# Nanobody substitutions against a halobacterial divalent cation tolerance protein

Target, divalent cation tolerance protein from Halobacteria: MGRSTRSPNPKSKQTQLRRQVIATCHERCAGLFAVSAVSDSVPTVYITVPPADADVIAETLVDERLAACVNRLSTTSTYRWEGEIHHDDEIVLLAKTTDSAYDALVDRVESLHPHDVPCIERFDEADVLESFATWRAETVD

Starting nanobody: QVQLQESGGGLVQPGGSLRLSCAASGSDFVPFILGWYRQPPGKQREWVATIKPYGKANYADSVKGRFAISRDNAKNTVYLQMNDLKPEDTAVYYCNAYRSSDDSWGQGTQVTVSS

The predicted pose of the binder on its target:
């Protein structure tokens, strides 16, 4: 049963804390806190889909405001399944989303994806144009 | 093309239960991902639950633990058991059958949760 819900935090003697770090603090004593910048990751989610499913999955993610936009790239996949090597044409979807929408996006992709174990991978962006990040956040619920 | 017909909607009090059914005809629905969607008053249609051909189900967060989707492939029917109903579950519920680019919808059945 170990269903891991996404913790909103995502750290120890280190500085970076959980998204909830701003529940702040009025300890007595002293609170000279280093100001923690609240900096949310803006993930791009890498998804491979069969070509026939690419339109519906991409449009669903945008229509339901789970992604601000989805780029699509043609690719060829090579993998082992049931003891054999397979080669398939697929589409890579690069879904631009937010940390808060990520879990819902994954659930939704999984609900429409024809494969038992779909490729769904999160990449946290090291940097992004500020105006694009703002637009993304405003576009996604 | 798959044709879909929903049934089982109605008026129920908060905390109550309903079971929706959706019968499919016209072609074999076994290879389809089957689903339930709903449109609350004045809002856009939203996803509720889907079930894959081999039985894996996925749910929107708002209904997890309260709703259960199931399918009976021999009867070409998908069900939505709705428990612990709340006023916000009031909506027209639509059945969906999806496979690749094939996307079929029923006409909807009204569920009203009201004291």
């Amino acid at each position: 049963m170990g269903r891991s819900t996404r913790s909103p935090n995502p750290k120890s003697k280190q500085t970076q804390l959980r998204r909830q770090v701003i529940a702040t603090c009025h300890e007595r004593c002293a609170g000279l806190f280093a100001v923690s910048a609240v900096s949310d990751s803006v993930p791009t989610v890498y998804i491979t889909v069969p070509p026939a499913d690419a339109d519906v999955i991409a449009e669903t993610l945008v229509d339901e405001r789970l992604a601000a936009c989805v780029n699509r790239l043609s690719t060829t996949s090579t993998y082992r399944w049931e003891g054999e090597i397979h080669h398939d044409d697929e589409i890579v979807l690069l879904a631009k989303t937010t940390d808060s929408a990520y879990d819902a996006l994954v659930d939704r992709v999984e609900s429409l994806h024809p494969h038992d174990v779909p490729c769904i991978e999160r990449f946290d962006e090291a940097d992004v144009l500020e105006s694009f990040a703002t637009w993304r956040a405003e576009t996604v619920d | 093309q798959v044709q879909l017909q929903e049934s089982g909607g109605g008026l129920v009090q908060p905390g109550g239960s309903l079971r929706l059914s959706c019968a499919a005809s016209g072609s074999d629905f076994v290879p389809f991902i089957l689903g339930w969607y709903r449109q609350p008053p004045g809002k856009q249609r939203e996803w509720v639950a889907t079930i894959k051909p081999y039985g894996k189900a996925n749910y929107a967060d708002s209904v997890k633990g309260r709703f259960a989707i199931s399918r009976d492939n021999a009867k070409n029917t998908v069900y939505l058991q709705m428990n612990d109903l709340k006023p916000e579950d009031t909506a027209v519920y639509y059945c969906n059958a999806y496979r690749s680019s094939d996307d079929s919808w029923g006409q909807g059945t009204q569920v009203t949760v009201s004291s």

The site comprised two helical stretches of the target, one bearing Ala52, Asp53 and Val56 and the other Asp107, Arg108, Glu110, Ser111 and Leu112, followed by a loop containing His113 and His115. Residues were numbered sequentially along each chain, not by an antibody scheme. All structures and binding effects were predicted by computation, and experiments might show otherwise.

In the starting nanobody, CDR1 residue Ile33 rested on target Leu112, and CDR3 residue Tyr98 reached target Asp53, Val56 and Leu112. CDR2 lay along the second helix and the loop, while framework residues Tyr37 and Trp47 met target Arg108. Each candidate was built from, and compared with, the best design so far.

## Candidate 1: Y54S

With Y54S in CDR2, predicted binding was stronger. Binder Tyr54 had made no lasting contact, whereas Ser54 formed a hydrogen bond to target Asp116. A short hydroxyl side chain suits a nearby carboxylate, so this bond, or the removal of an unused ring, may have helped. The candidate became the best design so far.

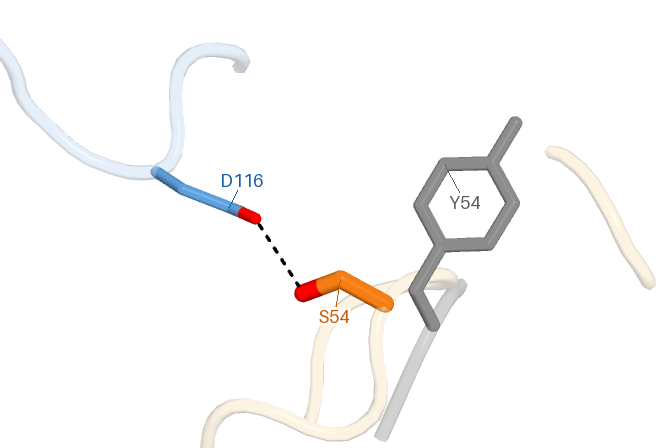
Y54S beside target Asp116, with the old side chain in gray, the new one in orange and target residues in blue. In every panel, a dashed line is a polar contact in that particular model; the discussion ignores those that don't recur across predictions.

## Candidate 2: T50Q+K52R+N58K+S100N

T50Q+K52R+N58K+S100N greatly underperformed in silico and was discarded. No reliable pose emerged. Previously, binder Thr50 had hydrogen-bonded to the backbone of target Ser111, Lys52 to the backbone of Glu110, His113 and His115, and Asn58 had lain against Glu110 and Ser111. Ser100 had only grazed the other helix. Lengthening three CDR2 side chains may have disrupted a close fit, but no single substitution could be blamed.

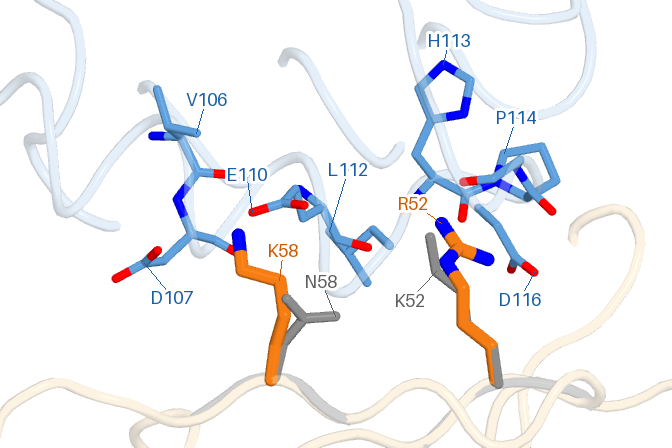
K52R and N58K laid onto the earlier design's pose, near target Asp107, Glu110 and Leu112 through Asp116.

## Candidate 3: Y98K

Y98K in CDR3 made the modelled interaction much weaker. Binder Tyr98 had hydrogen-bonded to target Asp53 while covering Val56 and Leu112, and Lys98 kept only the Leu112 contact. Although lysine can pair with aspartate, it did not do so here, and probably replaced neither the hydroxyl nor the ring. Tyr98 was retained.

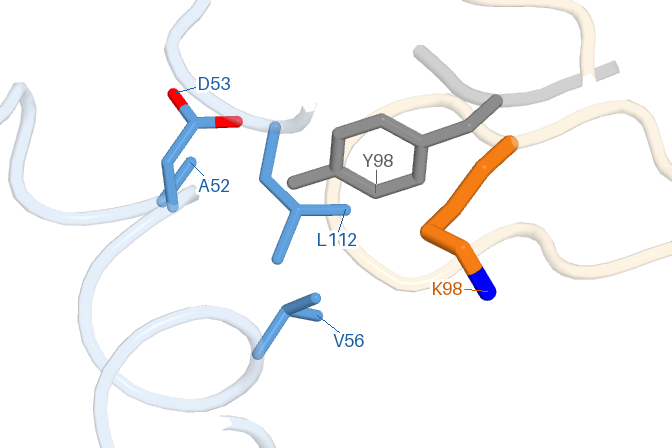
Y98K with target Ala52, Asp53, Val56 and Leu112.

## Candidate 4: N58T+Y59H+S100L+S101Y

For N58T+Y59H+S100L+S101Y, predicted binding was far weaker, and the set was dropped. Binder Thr58 touched target Ser111 but lost Glu110. His59 and Tyr101 gave up their predecessors' faint contacts with target Asp107 and Ala52, respectively. Leu100 settled against target Ala52, but binder Tyr98 came away from Leu112. The lost packing plausibly outweighed the gain, though individual effects could not be separated.

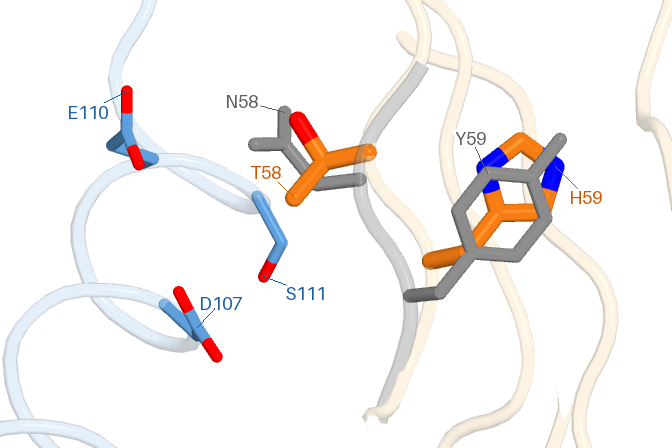
N58T and Y59H with target Asp107, Glu110 and Ser111.

## Candidate 5: T50Y

T50Y in CDR2 was expected to hurt binding severely and was not kept. Binder Thr50 had sat against target Ser111 and hydrogen-bonded to its backbone, whereas the tyrosine variant could not be placed with confidence. A position so close to the helix probably lacked room for an aromatic ring.

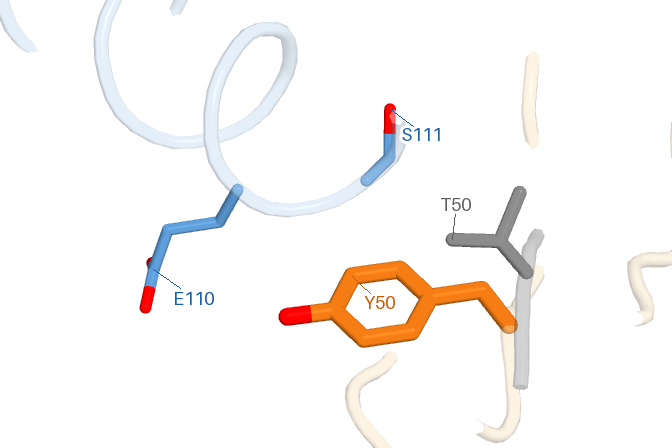
T50Y with target Glu110 and Ser111.

## Candidate 6: Y98W

The Y98W candidate underperformed in silico by a wide margin and was set aside. Binder Trp98 still covered target Val56 and Leu112, but the hydrogen bond to Asp53 disappeared. The larger indole presumably could not put its donor where the tyrosine hydroxyl had been. A new contact between binder Lys56 and target Asp116 did not compensate.

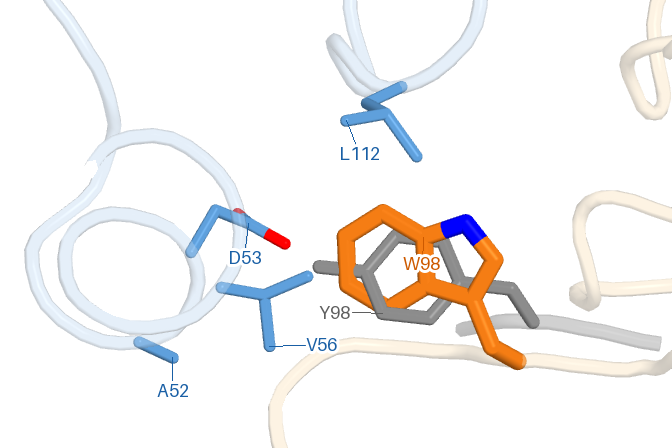
Y98W with target Ala52, Asp53, Val56 and Leu112.

## Candidate 7: S101R

S101R in CDR3 left predicted binding essentially unchanged. Binder Ser101 had just brushed target Ala52, and Arg101 lay more fully against it, but formed no salt bridge despite the neighboring Asp53. Extra contact at this edge apparently added little, and Ser101 stayed.

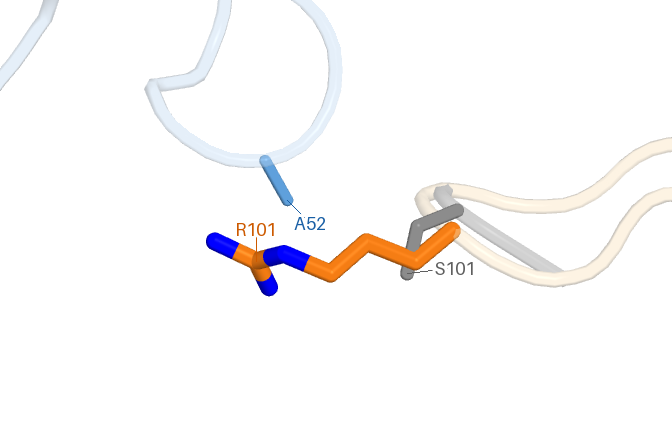
S101R beside target Ala52.

## Candidate 8: Y98F

Under Y98F, the modelled interaction got weaker. Binder Phe98 preserved the packing on target Val56 and Leu112 but could not hydrogen-bond to Asp53, and binder Lys56 again gained contact with target Asp116. Since only a hydroxyl was removed, the result suggested that the bond to Asp53 mattered. The penalty was milder than with tryptophan, perhaps because the ring size was preserved. Tyr98 remained.

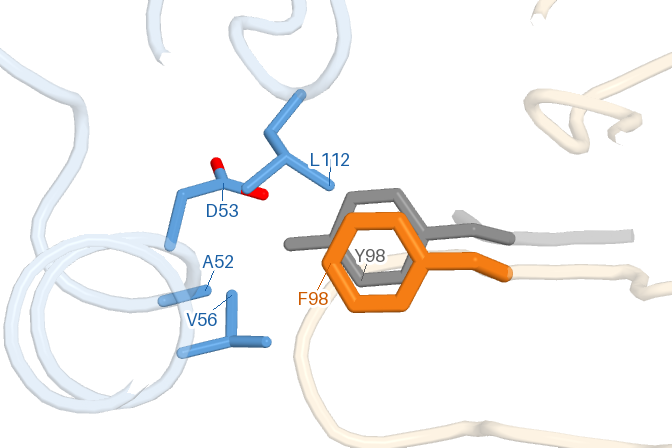
Y98F with target Ala52, Asp53, Val56 and Leu112.

## Candidate 9: I33F

I33F in CDR1 gave much weaker predicted binding and was rejected. Binder Ile33 had touched only target Leu112, while Phe33 spread across Ser111, Leu112, His113 and Pro114. This broader contact did not account for the loss, although the ring may have crowded the end of the helix.

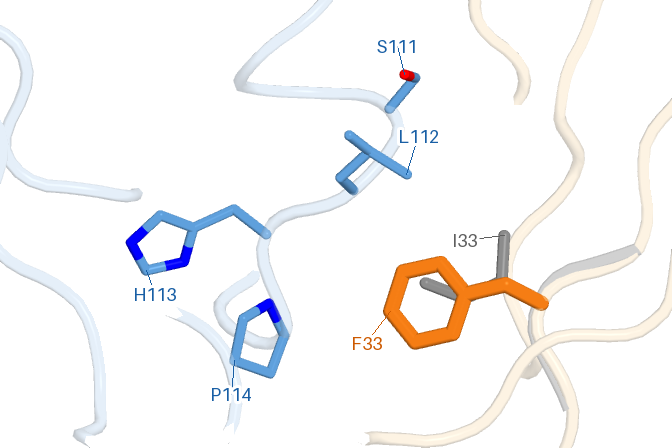
I33F with target Ser111, Leu112, His113 and Pro114, the old binder laid onto the new pose.

## Candidate 10: I33V+N58L+Y59F+S100D

Together, I33V+N58L+Y59F+S100D were expected to hurt binding badly, and none was carried forward. The pose was too uncertain to assign new contacts. The set altered the binder side chains resting on target Leu112 and on Glu110 and Ser111, as well as Tyr59 near Asp107. It also introduced a negative charge where Ser100 had approached target Asp53. Poorer packing and charge repulsion were both possible causes.

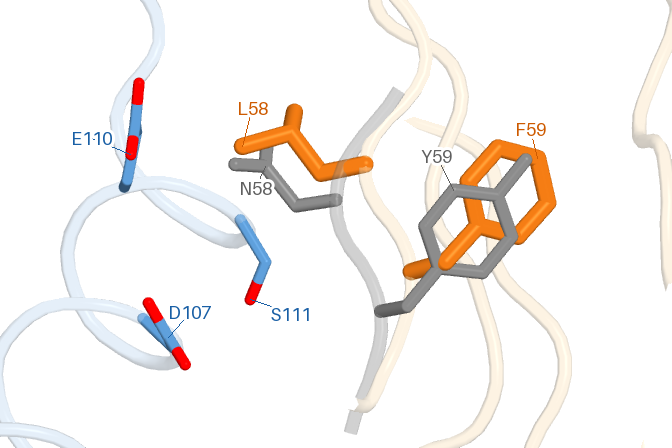
N58L and Y59F with target Asp107, Glu110 and Ser111.

## Candidate 11: N58Y

N58Y in CDR2 outperformed the best design so far in silico and replaced it. Binder Tyr58 lay on target Glu110 and Ser111, as Asn58 had, but its broad ring probably covered that helical surface better. The gain came even though binder Trp47 lost contact with target Asp107 and Ser111, and binder Ser54 lost its hydrogen bond to Asp116.

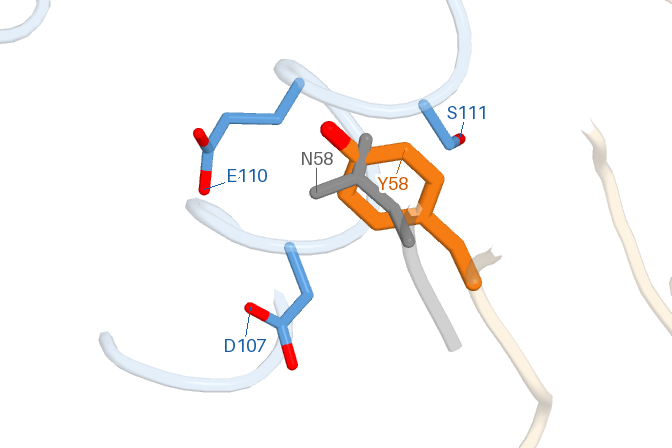
N58Y with target Asp107, Glu110 and Ser111.

## Candidate 12: P31A+A57T+Y58F+S100G

With P31A+A57T+Y58F+S100G, the modelled interaction got stronger, and all four substitutions were carried forward. Binder Phe58 kept the packing on target Glu110 and Ser111, suggesting that the hydroxyl was dispensable there. Positions 31 and 57 made no persistent contact before or after, and Gly100, like serine, only skimmed target Ala52 and Asp53. Binder Tyr98 regained packing on target Leu112. The loops may have settled more favorably, but no substitution could be credited alone.

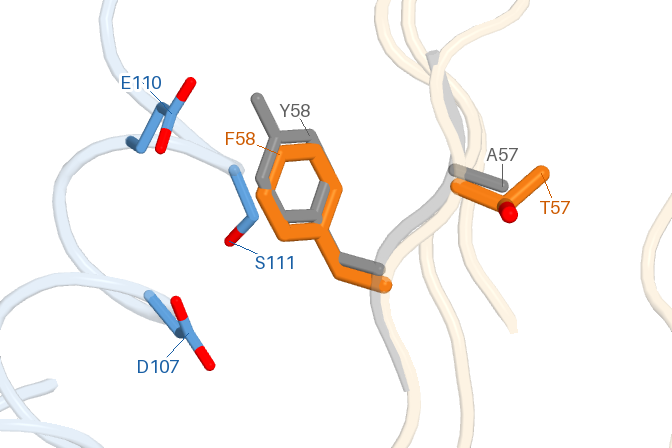
Y58F and A57T with target Asp107, Glu110 and Ser111.

## Candidate 13: Y98F

In this new background, Y98F was expected to hurt binding, and it was again discarded. Binder Phe98 lay against target Asp53, Val56 and Leu112 without the hydrogen bond. Elsewhere in CDR3, the Gly100 backbone bonded to target Asp53, Ser101 made a backbone-to-backbone hydrogen bond with target Ala52, and Asp103 met target Val56. These additions apparently did not make up for the tyrosine hydroxyl.

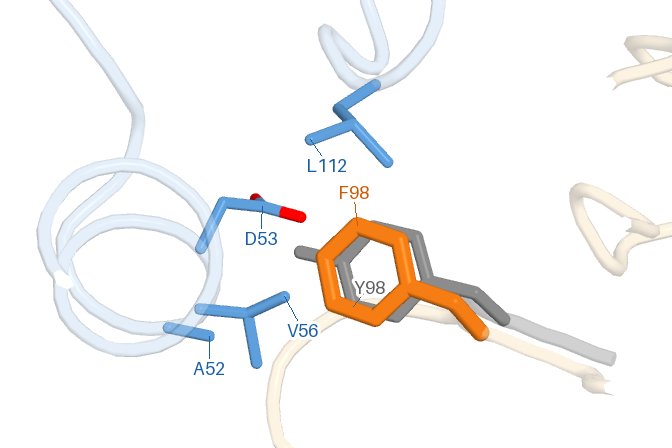
Y98F among target Ala52, Asp53, Val56 and Leu112.

## Candidate 14: I33S+T50A+K52L+F58I

I33S+T50A+K52L+F58I underperformed in silico and was not adopted. The nanobody took a different pose, in which these positions left target residues 110 to 113. Binder Ser33 hydrogen-bonded to target Glu64 and Arg108, Ala50 grazed Val56, Leu52 met Thr60 and Asp63, and Ile58 lay on Val56 and Glu59. Removing the lysine's backbone hydrogen bonds and the aromatic ring together may have released CDR2 from its original site.

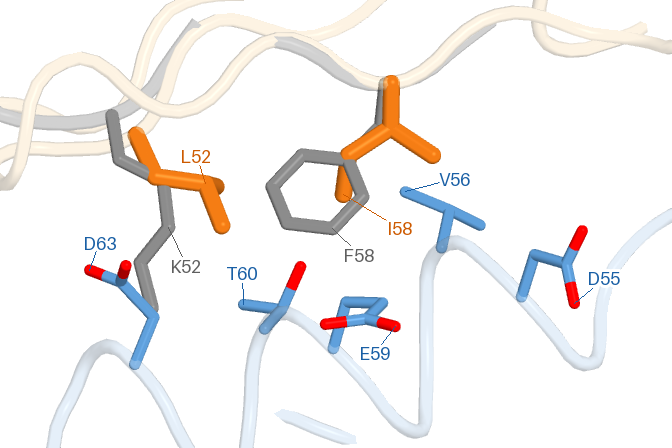
K52L and F58I with target Asp55, Val56, Glu59, Thr60 and Asp63, the old binder laid onto the new pose.

## Candidate 15: D28T+V30S+Y98K+D103L

After D28T+V30S+Y98K+D103L, predicted binding was about the same, so the best design so far stood. Binder positions 28 and 30 stayed clear of the target, and Leu103 lost the faint contact of Asp103 with target Val56. In a shifted pose, Lys98 formed a salt bridge with target Asp53, lay on Val56 and hydrogen-bonded to the Leu112 backbone. Binder Ser101 also bonded to the Ala52 backbone. Reaching Asp53 may explain why lysine was tolerated here, unlike in candidate 3, although the background and accompanying substitutions also differed.

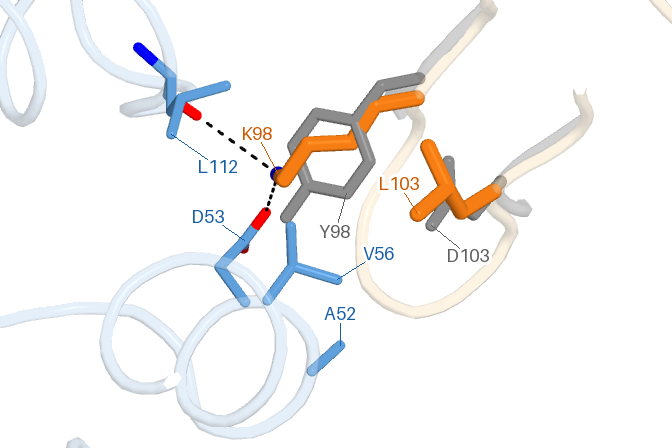
Y98K and D103L with target Ala52, Asp53, Val56 and Leu112.

## Candidate 16: F58Q

F58Q made the modelled interaction far weaker, and Phe58 was kept. Binder Gln58 still touched target Glu110 and Ser111, but the pose shifted and binder Lys52 lost its packing on Ser111. New hydrogen bonds from binder Ser54 and Lys56 to target Asp116, and contact between Trp47 and Ser111, did not offset the change. As with asparagine, an amide seemed to suit this surface less well than a ring.

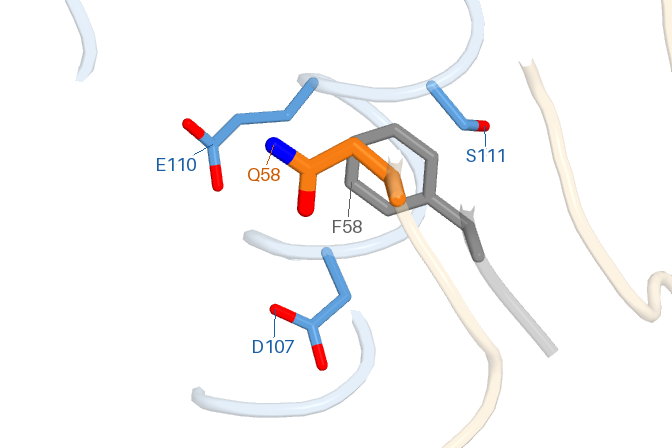
F58Q with target Asp107, Glu110 and Ser111.

## The overall best design

Candidate 12 was the best overall, carrying P31A+Y54S+A57T+N58F+S100G relative to the start. Its predicted binding was far stronger than that of the starting nanobody, and its interface was modelled with confidence.

Final nanobody: QVQLQESGGGLVQPGGSLRLSCAASGSDFVAFILGWYRQPPGKQREWVATIKPSGKTFYADSVKGRFAISRDNAKNTVYLQMNDLKPEDTAVYYCNAYRGSDDSWGQGTQVTVSS

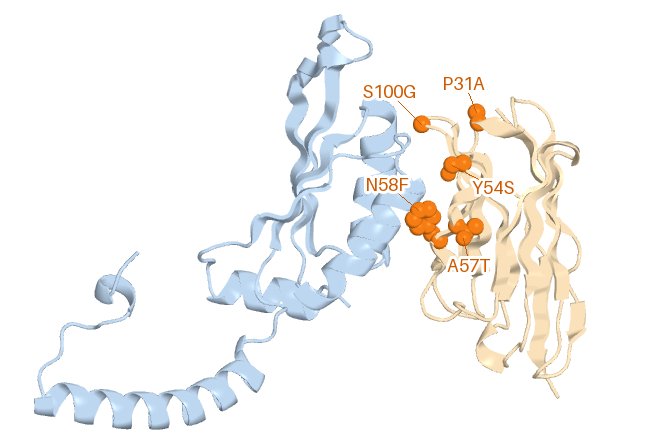
The final complex, with the target in pale blue, the binder in pale orange and side chains that differ from the start as orange spheres.

## What the predictions favored

The predictions favored a binder spanning both helices through tyrosine at position 98, its ring on target Val56 and Leu112 and its hydroxyl bonded to Asp53. Every replacement lacking a side-chain polar link to Asp53 weakened predicted binding. At binder position 58, they favored an aromatic ring, phenylalanine or tyrosine, over target Glu110 and Ser111.

Compact side chains suited the close approaches, with binder Ile33 on target Leu112 and Thr50 on Ser111. Serine was preferred to tyrosine at binder position 54, although its bond to Asp116 did not persist. The best design also retained binder Lys52 bonded to the backbone of target Glu110 and His113, Lys56 paired with Glu110, and Tyr37 and Trp47 against Arg108, though none of these was tested alone.

The predictions argued against aromatic bulk at binder positions 33 and 50, an amide in place of the ring at 58, and phenylalanine or tryptophan at 98. Additional contacts did not by themselves bring stronger predicted binding.